# Substitutions in a minibinder against a bacterial N-acetyltransferase

The target was UDP-4-amino-4,6-dideoxy-N-acetyl-beta-L-altrosamine N-acetyltransferase.

Target sequence: MTNTKIIKLASMISLDTESQLKVREIRNEENVRKWMYTDHVIGVNEHLAWINWLKQDDKQIVFVVLSEECIPMGVVSVNAIDRLHKKADWAYYLTENARGGLGSSLEYNFINFVFDTLGMDKLNCEVIEGNDAVVKLHKKFLFQEEGFRCSNILKNGVRIGVHFLELTKDDWLAGKANIQEKYRGVFEKFSVSIQWQPSEEKVSHPIDQIEAARARNNLNWMSILRLAIEKSPGTAKPIVAEIKRIDREISALTDKITGENV

Starting binder sequence: SLEEELAEVEEEVADTSQDWVERLRREGASEEKIRKIFRIMTIEAQIDRVIDRIEEVFESGSDDEEEIERLLRRLLELMEELKAEMS

Computed backbone of the complex, before any changes:
Amino acid sequence: MTNTKIIKLASMISLDTESQLKVREIRNEENVRKWMYTDHVIGVNEHLAWINWLKQDDKQIVFVVLSEECIPMGVVSVNAIDRLHKKADWAYYLTENARGGLGSSLEYNFINFVFDTLGMDKLNCEVIEGNDAVVKLHKKFLFQEEGFRCSNILKNGVRIGVHFLELTKDDWLAGKANIQEKYRGVFEKFSVSIQWQPSEEKVSHPIDQIEAARARNNLNWMSILRLAIEKSPGTAKPIVAEIKRIDREISALTDKITGENV
Amino acid sequence: SLEEELAEVEEEVADTSQDWVERLRREGASEEKIRKIFRIMTIEAQIDRVIDRIEEVFESGSDDEEEIERLLRRLLELMEELKAEMS
């Protein structure tokens, strides 16, 4: 008789809407929000729009942690993927009732996935000051604190710091066998599988990449261009006006290109 | 310098282009179309880098109006190049 729990990590964008909305509920749990950079309660439309954007984002992979019954239990994500320097960030959260060593088993398996399957050489994470349990967990898996930024975020009117931890592939490979032996009893409680298929669709079509870049640029420009006008109105205002004019022309040309290839 | 950074962006696009270039070739795209798409993606990445530099000036608290003007004019130049490639 086996007492091993089957845990699956599946891509957020591959799941049905009901499962995606359940993840929003987990993300909005007070015990989860407490350790996020903001205390914002995420709305349904906001969440679904973010998932739609993920379909074209090649710098982030978001996995949902699923029970054997395919019930969402949390998220593990790779963020800020830098394929040139072979580094990435990661983060995770679990629903309150998901305990019993699951976090440790997820971390061990996910570190292996990032280094062995994704081919990264360095894995980073950020932990809000006060979340000592997560800092200790990461250090148990050979992460080392490389820095601390005091007063780094403003949350609910209070400034709090952030721990910056890192793990290199070389250090992991040197020490992972000892970790596996030391915590074998915990790891044997869970069978963790990560459903990942590198494909041409994961490297999005160039036309889709062009559209995504245009969307990201438009979101970034408005606040920056307003600040430029505020700082230097006589100089910046005519340049920004010309930038906006050309941007409209580029948007029309982009629509033509995507229309011709769809 | 900014121009050195923009040249690095072009190298980054080239270094990550192998998979989508091969995909376009399998789809029957001409080498001319592939080169055009590479130029568009490079210019868009360079625009993003200039936007980041403008943001960095503001985040540093700098009031260097000449640097802001220089960055805005470079952004405009890149947008004209992008428009030309898309035409």

Every structure and binding change here was predicted by computer, and none was measured in the lab.

## 1. L24I/K83M

We began at two distant binder positions. L24, in helix 1, rested on target P206, while K83, in helix 3, formed a salt bridge with target E249. For L24I/K83M, predicted binding was far lower, and we kept the starting design. The mutant had no reliable placement on the target. Methionine could not supply lysine's charge, and isoleucine's branching may have fitted poorly, but either substitution could have been responsible.

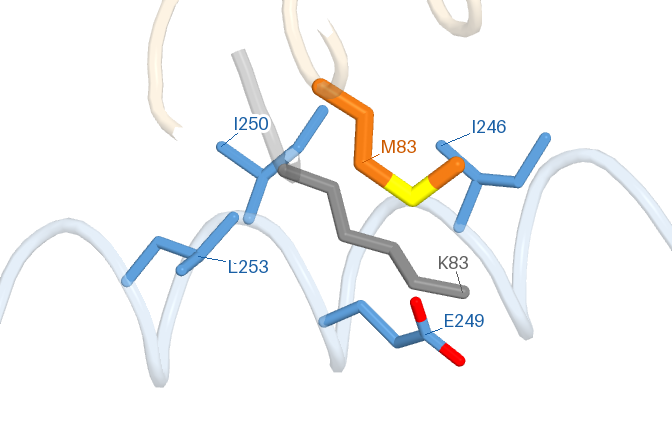
Binder K83M beside target I246, E249, I250 and L253, with the old side chain gray, the new one orange and the target's residues blue. Each close-up shows one of several predicted models, with close polar atoms joined by dashes; the discussion ignores those that don't recur across predictions.

## 2. E44L

E44, in helix 2, lay against target I210 and A213. E44L was a predicted improvement on the parent, and we carried it forward. Leucine kept both contacts and added target R214, while binder L72 gained target A228. Why might that have helped? A charged group is costly to bury against nonpolar neighbors, and leucine probably covered the patch without that cost.

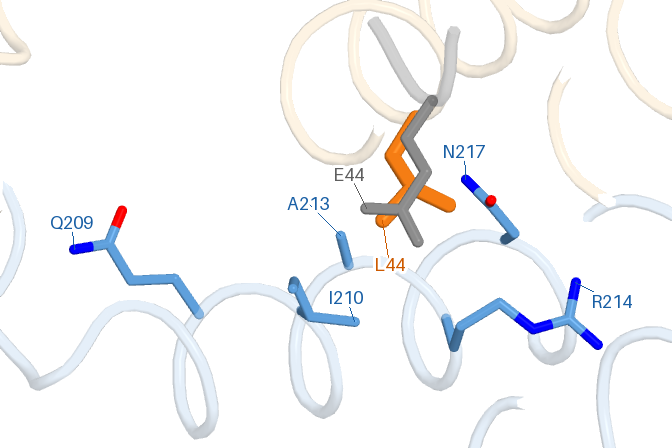
Binder E44L among target I210, A213, R214 and N217.

## 3. D48Y

One turn along, D48 made a salt bridge with target R216 and a hydrogen bond with N217. D48Y, when placed in the parent, shifted predicted binding sharply downward and was dropped. No trustworthy complex emerged. Tyrosine's large ring may have crowded a site that a small polar group had served.

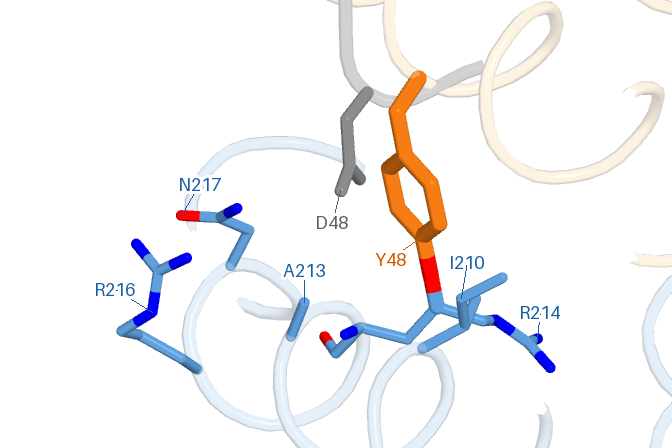
Binder D48Y near target A213, R216 and N217.

## 4. S62D/R73L/L76R

Loop residue S62 only grazed target K231. In helix 3, R73 leaned on target I239, and L76 on E242 and I243. Introduced into this binder, S62D/R73L/L76R was a large predicted setback, so the parent stayed. The mutant's position on the target was uncertain. Putting arginine's charge against I243 was a plausible cause, though it was never tested alone.

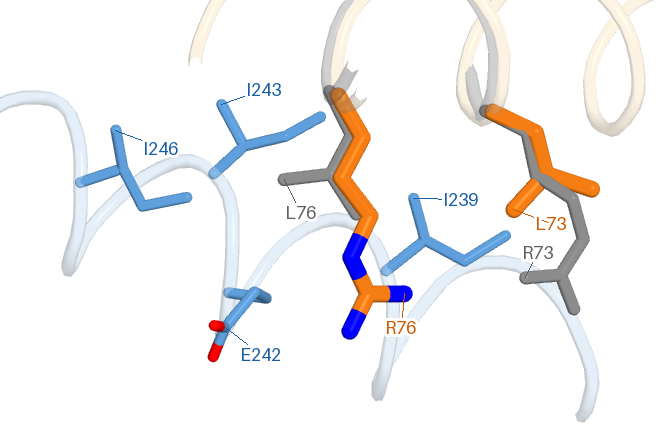
Binder L76R and R73L, laid onto the parent's pose, with target I239, E242 and I243.

## 5. R35E/I37Y/M41L

Back in helix 2, R35 had no consistent target partner, I37 brushed target P206, and M41 met P206, Q209 and I210. According to the prediction, R35E/I37Y/M41L bound better than the parent, and all three substitutions were carried forward.

Y37 spread across target H205, P206 and I207, L41 kept methionine's partners, and E35 stayed clear. Binder R23 and E27 lost their contacts with target H205. The tyrosine's wider coverage was a likely explanation, but the gain belonged to the set.

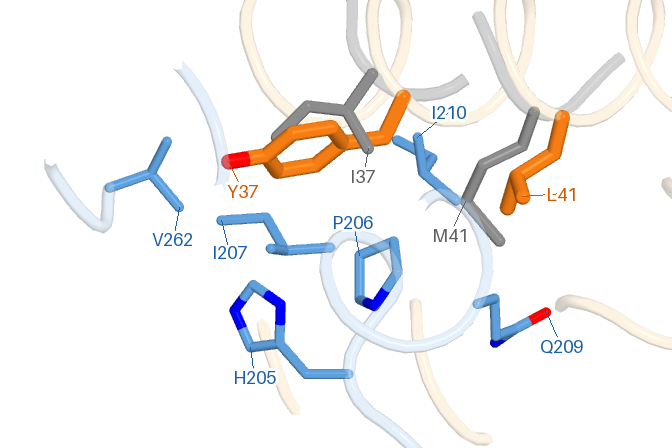
Binder M41L and I37Y with target H205, P206, I207, Q209 and I210.

## 6. L44F/D48N/F58W

Here L44 covered target I210, A213 and R214, D48 paired with R216, and F58, late in helix 2, sat against I224, L227, A228 and K231. For L44F/D48N/F58W, computed binding was lower, and we retained the parent.

The bigger rings found no new partners, and N48, without the salt bridge, only skimmed target R216 and N217. Binder L72, K83 and M86 also lost contacts. Perhaps the extra bulk pushed helix 3 away, or asparagine was too short to make up for the lost charge.

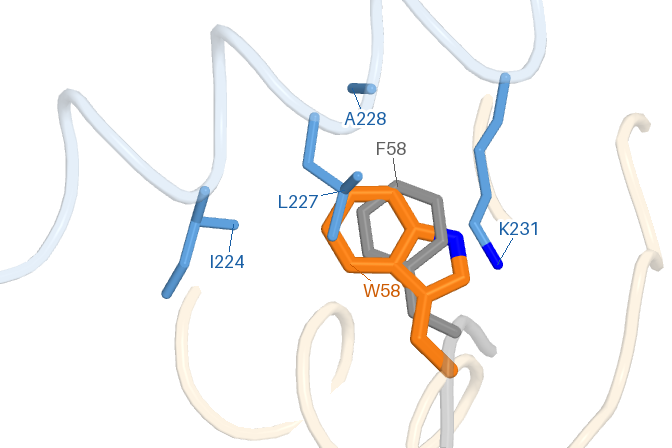
Binder F58W against target I224, L227, A228 and K231.

## 7. L72P

L72, in helix 3, nestled among target A228, A236, I239 and V240. L72P was a severe predicted regression from the parent and was discarded. The model could not place it with confidence. Proline lacks the backbone hydrogen that a helix needs, so it probably distorted the helix while also emptying a hydrophobic pocket.

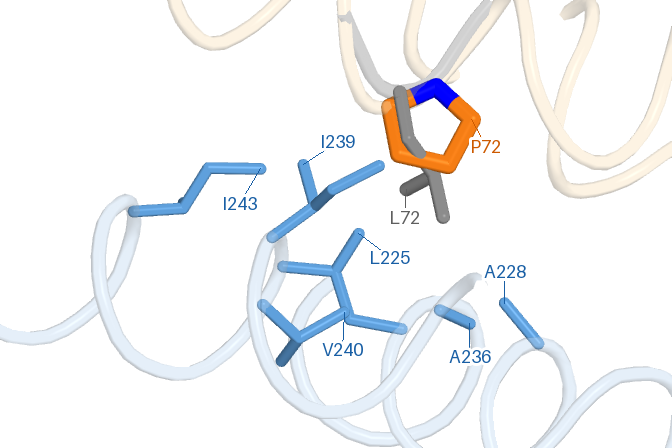
Binder L72P, laid onto the parent's pose, among target A228, A236, I239 and V240.

## 8. D19W/D48E

D19, in helix 1, touched target V203, and D48 still held target R216. D19W/D48E, when placed in the parent, left predicted binding about where it was, and neither substitution was kept. W19 reached target P198 as well as V203, E48 preserved the salt bridge, and binder I51 gained target N217. Apparently position 48 had room for a longer polar chain, and the added contacts brought no net benefit.

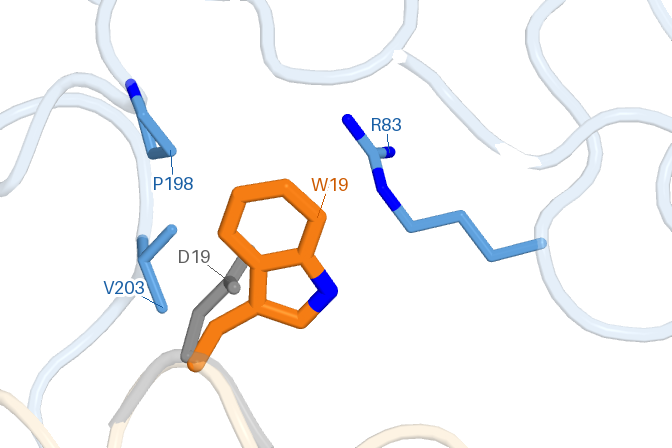
Binder D19W near target P198 and V203, with the parent laid onto the mutant's pose.

## 9. D19G/E22A/R23Q

Staying in helix 1, D19 lay by target V203, R23 hydrogen-bonded to that residue's backbone, and E22 had no regular partner. Introduced into this binder, D19G/E22A/R23Q was roughly neutral for predicted binding, so the parent stood. None of the new residues held a lasting contact. That suggested the links to the target's V203 loop contributed little.

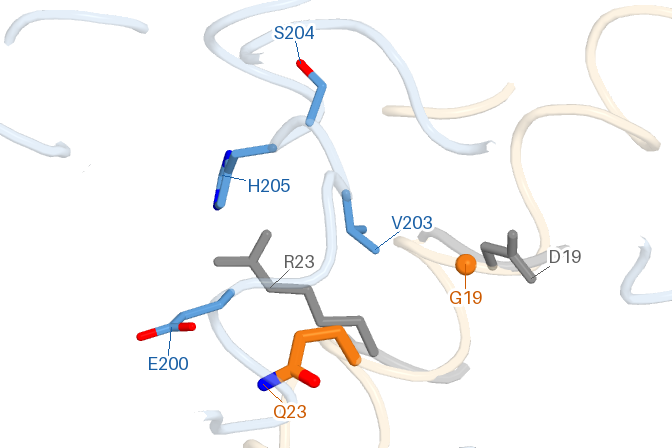
Binder R23Q and D19G beside target V203, S204 and H205.

## 10. L44V/I54N/F58Y

Along helix 2, L44 met target I210, A213 and R214, I54 met I224, and F58 met I224, L227, A228 and K231. According to the prediction, L44V/I54N/F58Y bound far worse than the parent, and we set it aside.

There was no dependable complex to inspect. Valine shortened one hydrophobic contact, while asparagine and tyrosine brought polar groups to a largely nonpolar surface. Any of these could have contributed.

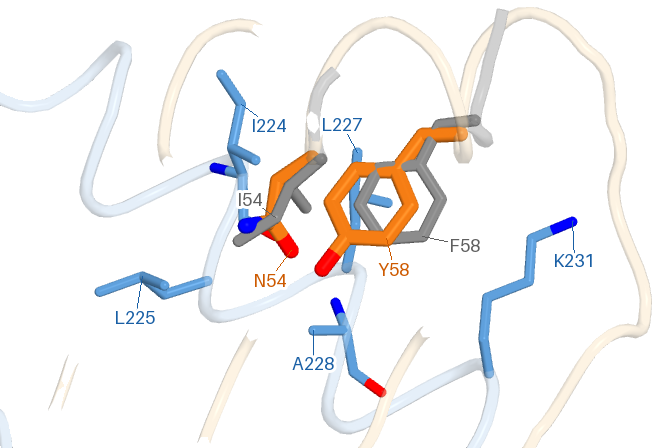
Binder F58Y and I54N, laid onto the parent's pose, with target I224, L227, A228 and K231.

## 11. D19M/K33R/Y37V

D19 touched target V203, K33 in helix 2 had no stable partner, and Y37 covered target H205, P206 and I207. For D19M/K33R/Y37V, modelled binding was lower, and the parent was unchanged.

V37 retained only target P206, while M19 and R33 made glancing contact with V203 and N261, respectively. Binder R23 and E27 regained target H205, evidently without compensating. Since position 19 had tolerated very different residues, losing the aromatic ring seemed the likeliest cause.

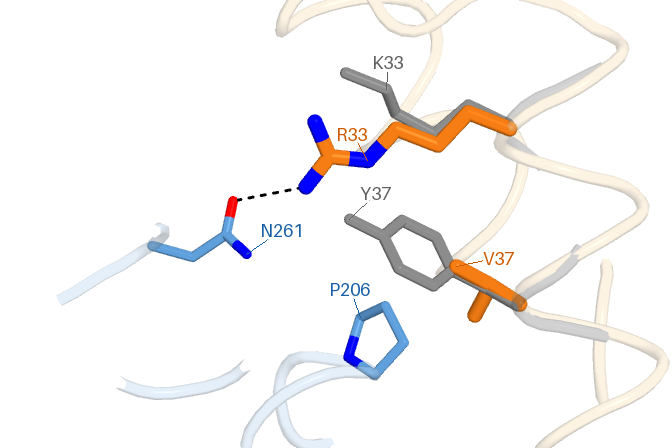
Binder Y37V and K33R near target P206 and N261, with the parent laid onto the mutant's pose.

## 12. R23Q

This mutant changed only R23, which hydrogen-bonded to the backbone of target V203. R23Q showed essentially no predicted change from the parent and was not adopted. Glutamine made no persistent target contact, so the bond looked dispensable, perhaps because water can readily replace such a partner at an interface's edge.

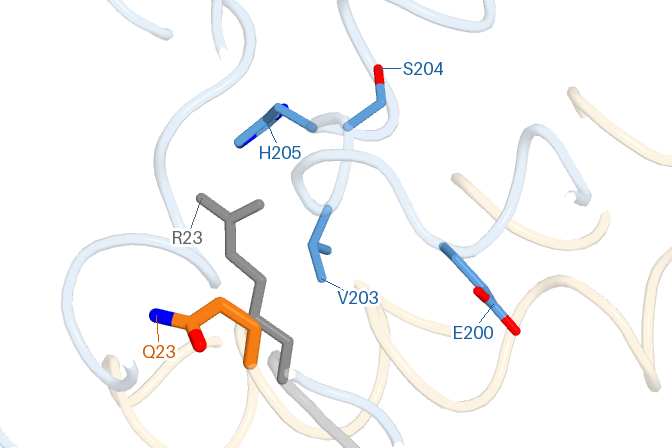
Binder R23Q alongside target E200, V203, S204 and H205.

## 13. D48Q/I54L

In helix 2, D48 formed its salt bridge with target R216, and I54 rested on target I224. D48Q/I54L, when placed in the parent, shifted predicted binding favorably, and the pair was carried forward.

Q48 lay along target R216 and hydrogen-bonded to both the side chain and backbone of N217. Binder I47 and I51 also gained N217, as did the backbone of L44 through a hydrogen bond, though K83 lost target I246. L54 kept target I224.

Glutamine's reach and amide may have let it build a network that the shorter asparagine and the acidic glutamate had not. Leucine, which favors helices more than isoleucine does, may also have helped.

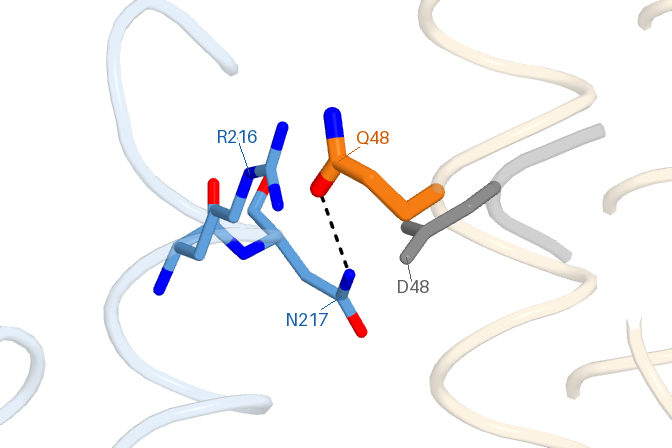
Binder D48Q with target R216 and N217.

## 14. I68K/E69M/R73Y

In helix 3, I68 contacted target A228 and K231, E69 contacted T235, and R73 contacted I239. Introduced into this binder, I68K/E69M/R73Y was a major setback for predicted binding and was rejected.

K68 left its old partners and just reached target S232. M69 added target I239, which Y73 also touched. Despite some new contacts elsewhere, binder Q48 lost target R216 and its bond to the N217 backbone, and F58 lost I224. A lysine replacing a hydrophobic residue beside the target's own K231 may have unsettled the fit.

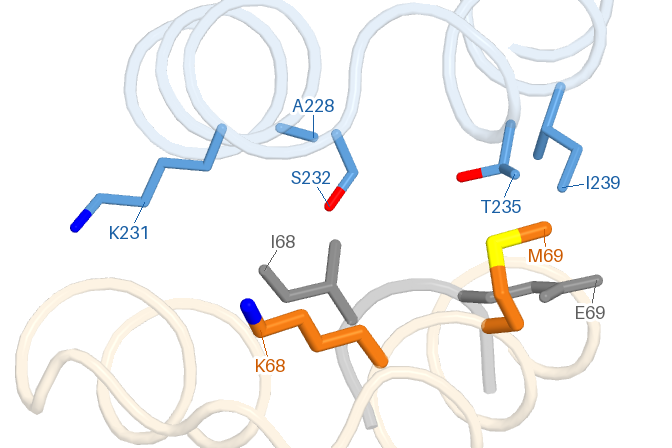
Binder E69M and I68K with target A228, K231, S232, T235 and I239.

## 15. L24I/L41M

L24 sat on target P206, and L41 on Q209 and I210. According to the prediction, L24I/L41M bound far worse than the parent, which we kept.

The binder shifted on the target. I24 now met target W50 and W53, M41 met I210 and A213, and binder D19, W20 and R23 lost their partners around V203 and P206. M41 had been compatible with the original pose, whereas both mutants containing L24I fared very poorly. That cast suspicion on isoleucine, although it was never tested alone.

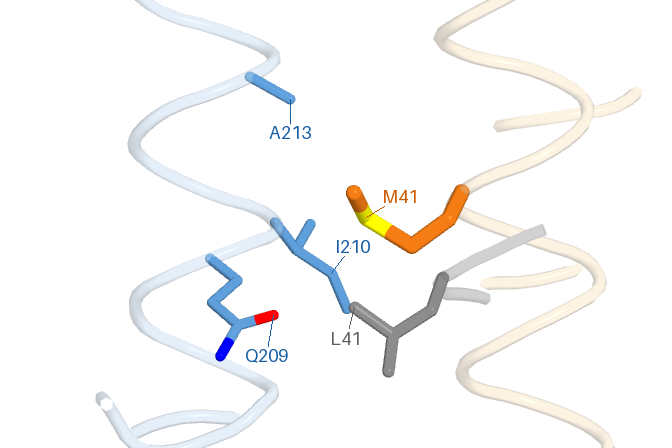
Binder L41M near target Q209, I210 and A213, with the parent laid onto the mutant's pose.

## The resulting design and what the target favored

The best design came from mutant 13 and carried R35E/I37Y/M41L/E44L/D48Q/I54L. It was predicted to bind far better than the start, with a confidently modelled interface.

Final binder sequence: SLEEELAEVEEEVADTSQDWVERLRREGASEEKIEKYFRILTILAQIQRVIDRLEEVFESGSDDEEEIERLLRRLLELMEELKAEMS

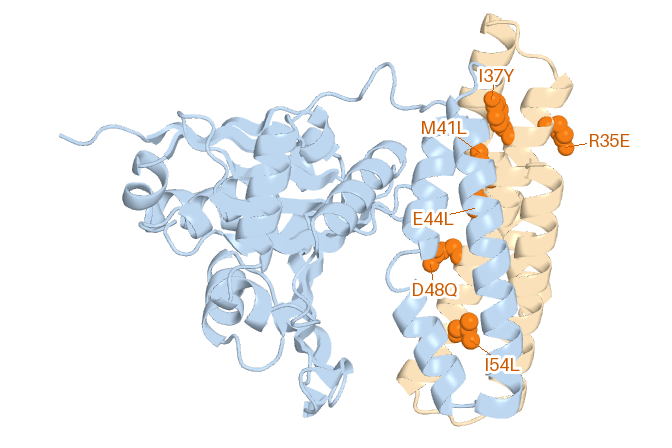
The whole final complex, with the target pale blue, the binder pale orange and side chains that differ from the start as orange spheres.

So what did this target want? The predictions favored hydrophobic coverage along its C-terminal helices. Near target P206 to R214, that meant leucine at binder position 44 and, with less direct evidence, tyrosine at 37 and leucine at 24 and 41. Binder L54, F58, I68 and L72 covered the region from target I224 to V240. Binder L76, M79 and M86 continued the strip toward target I257, though 79 and 86 were never varied.

At target R216 and N217, the predictions favored a long, flexible polar residue at binder position 48, with glutamine in the best design. Binder K83 kept its salt bridge to target E249, while positions 19, 22 and 23 tolerated change.

The predictions argued against proline at binder position 72 and tyrosine at 48. More tentatively, because these came in combinations, they disfavored isoleucine at 24, valine at 37, larger rings at 44 and 58, and polar or charged residues at 54, 68 and 76.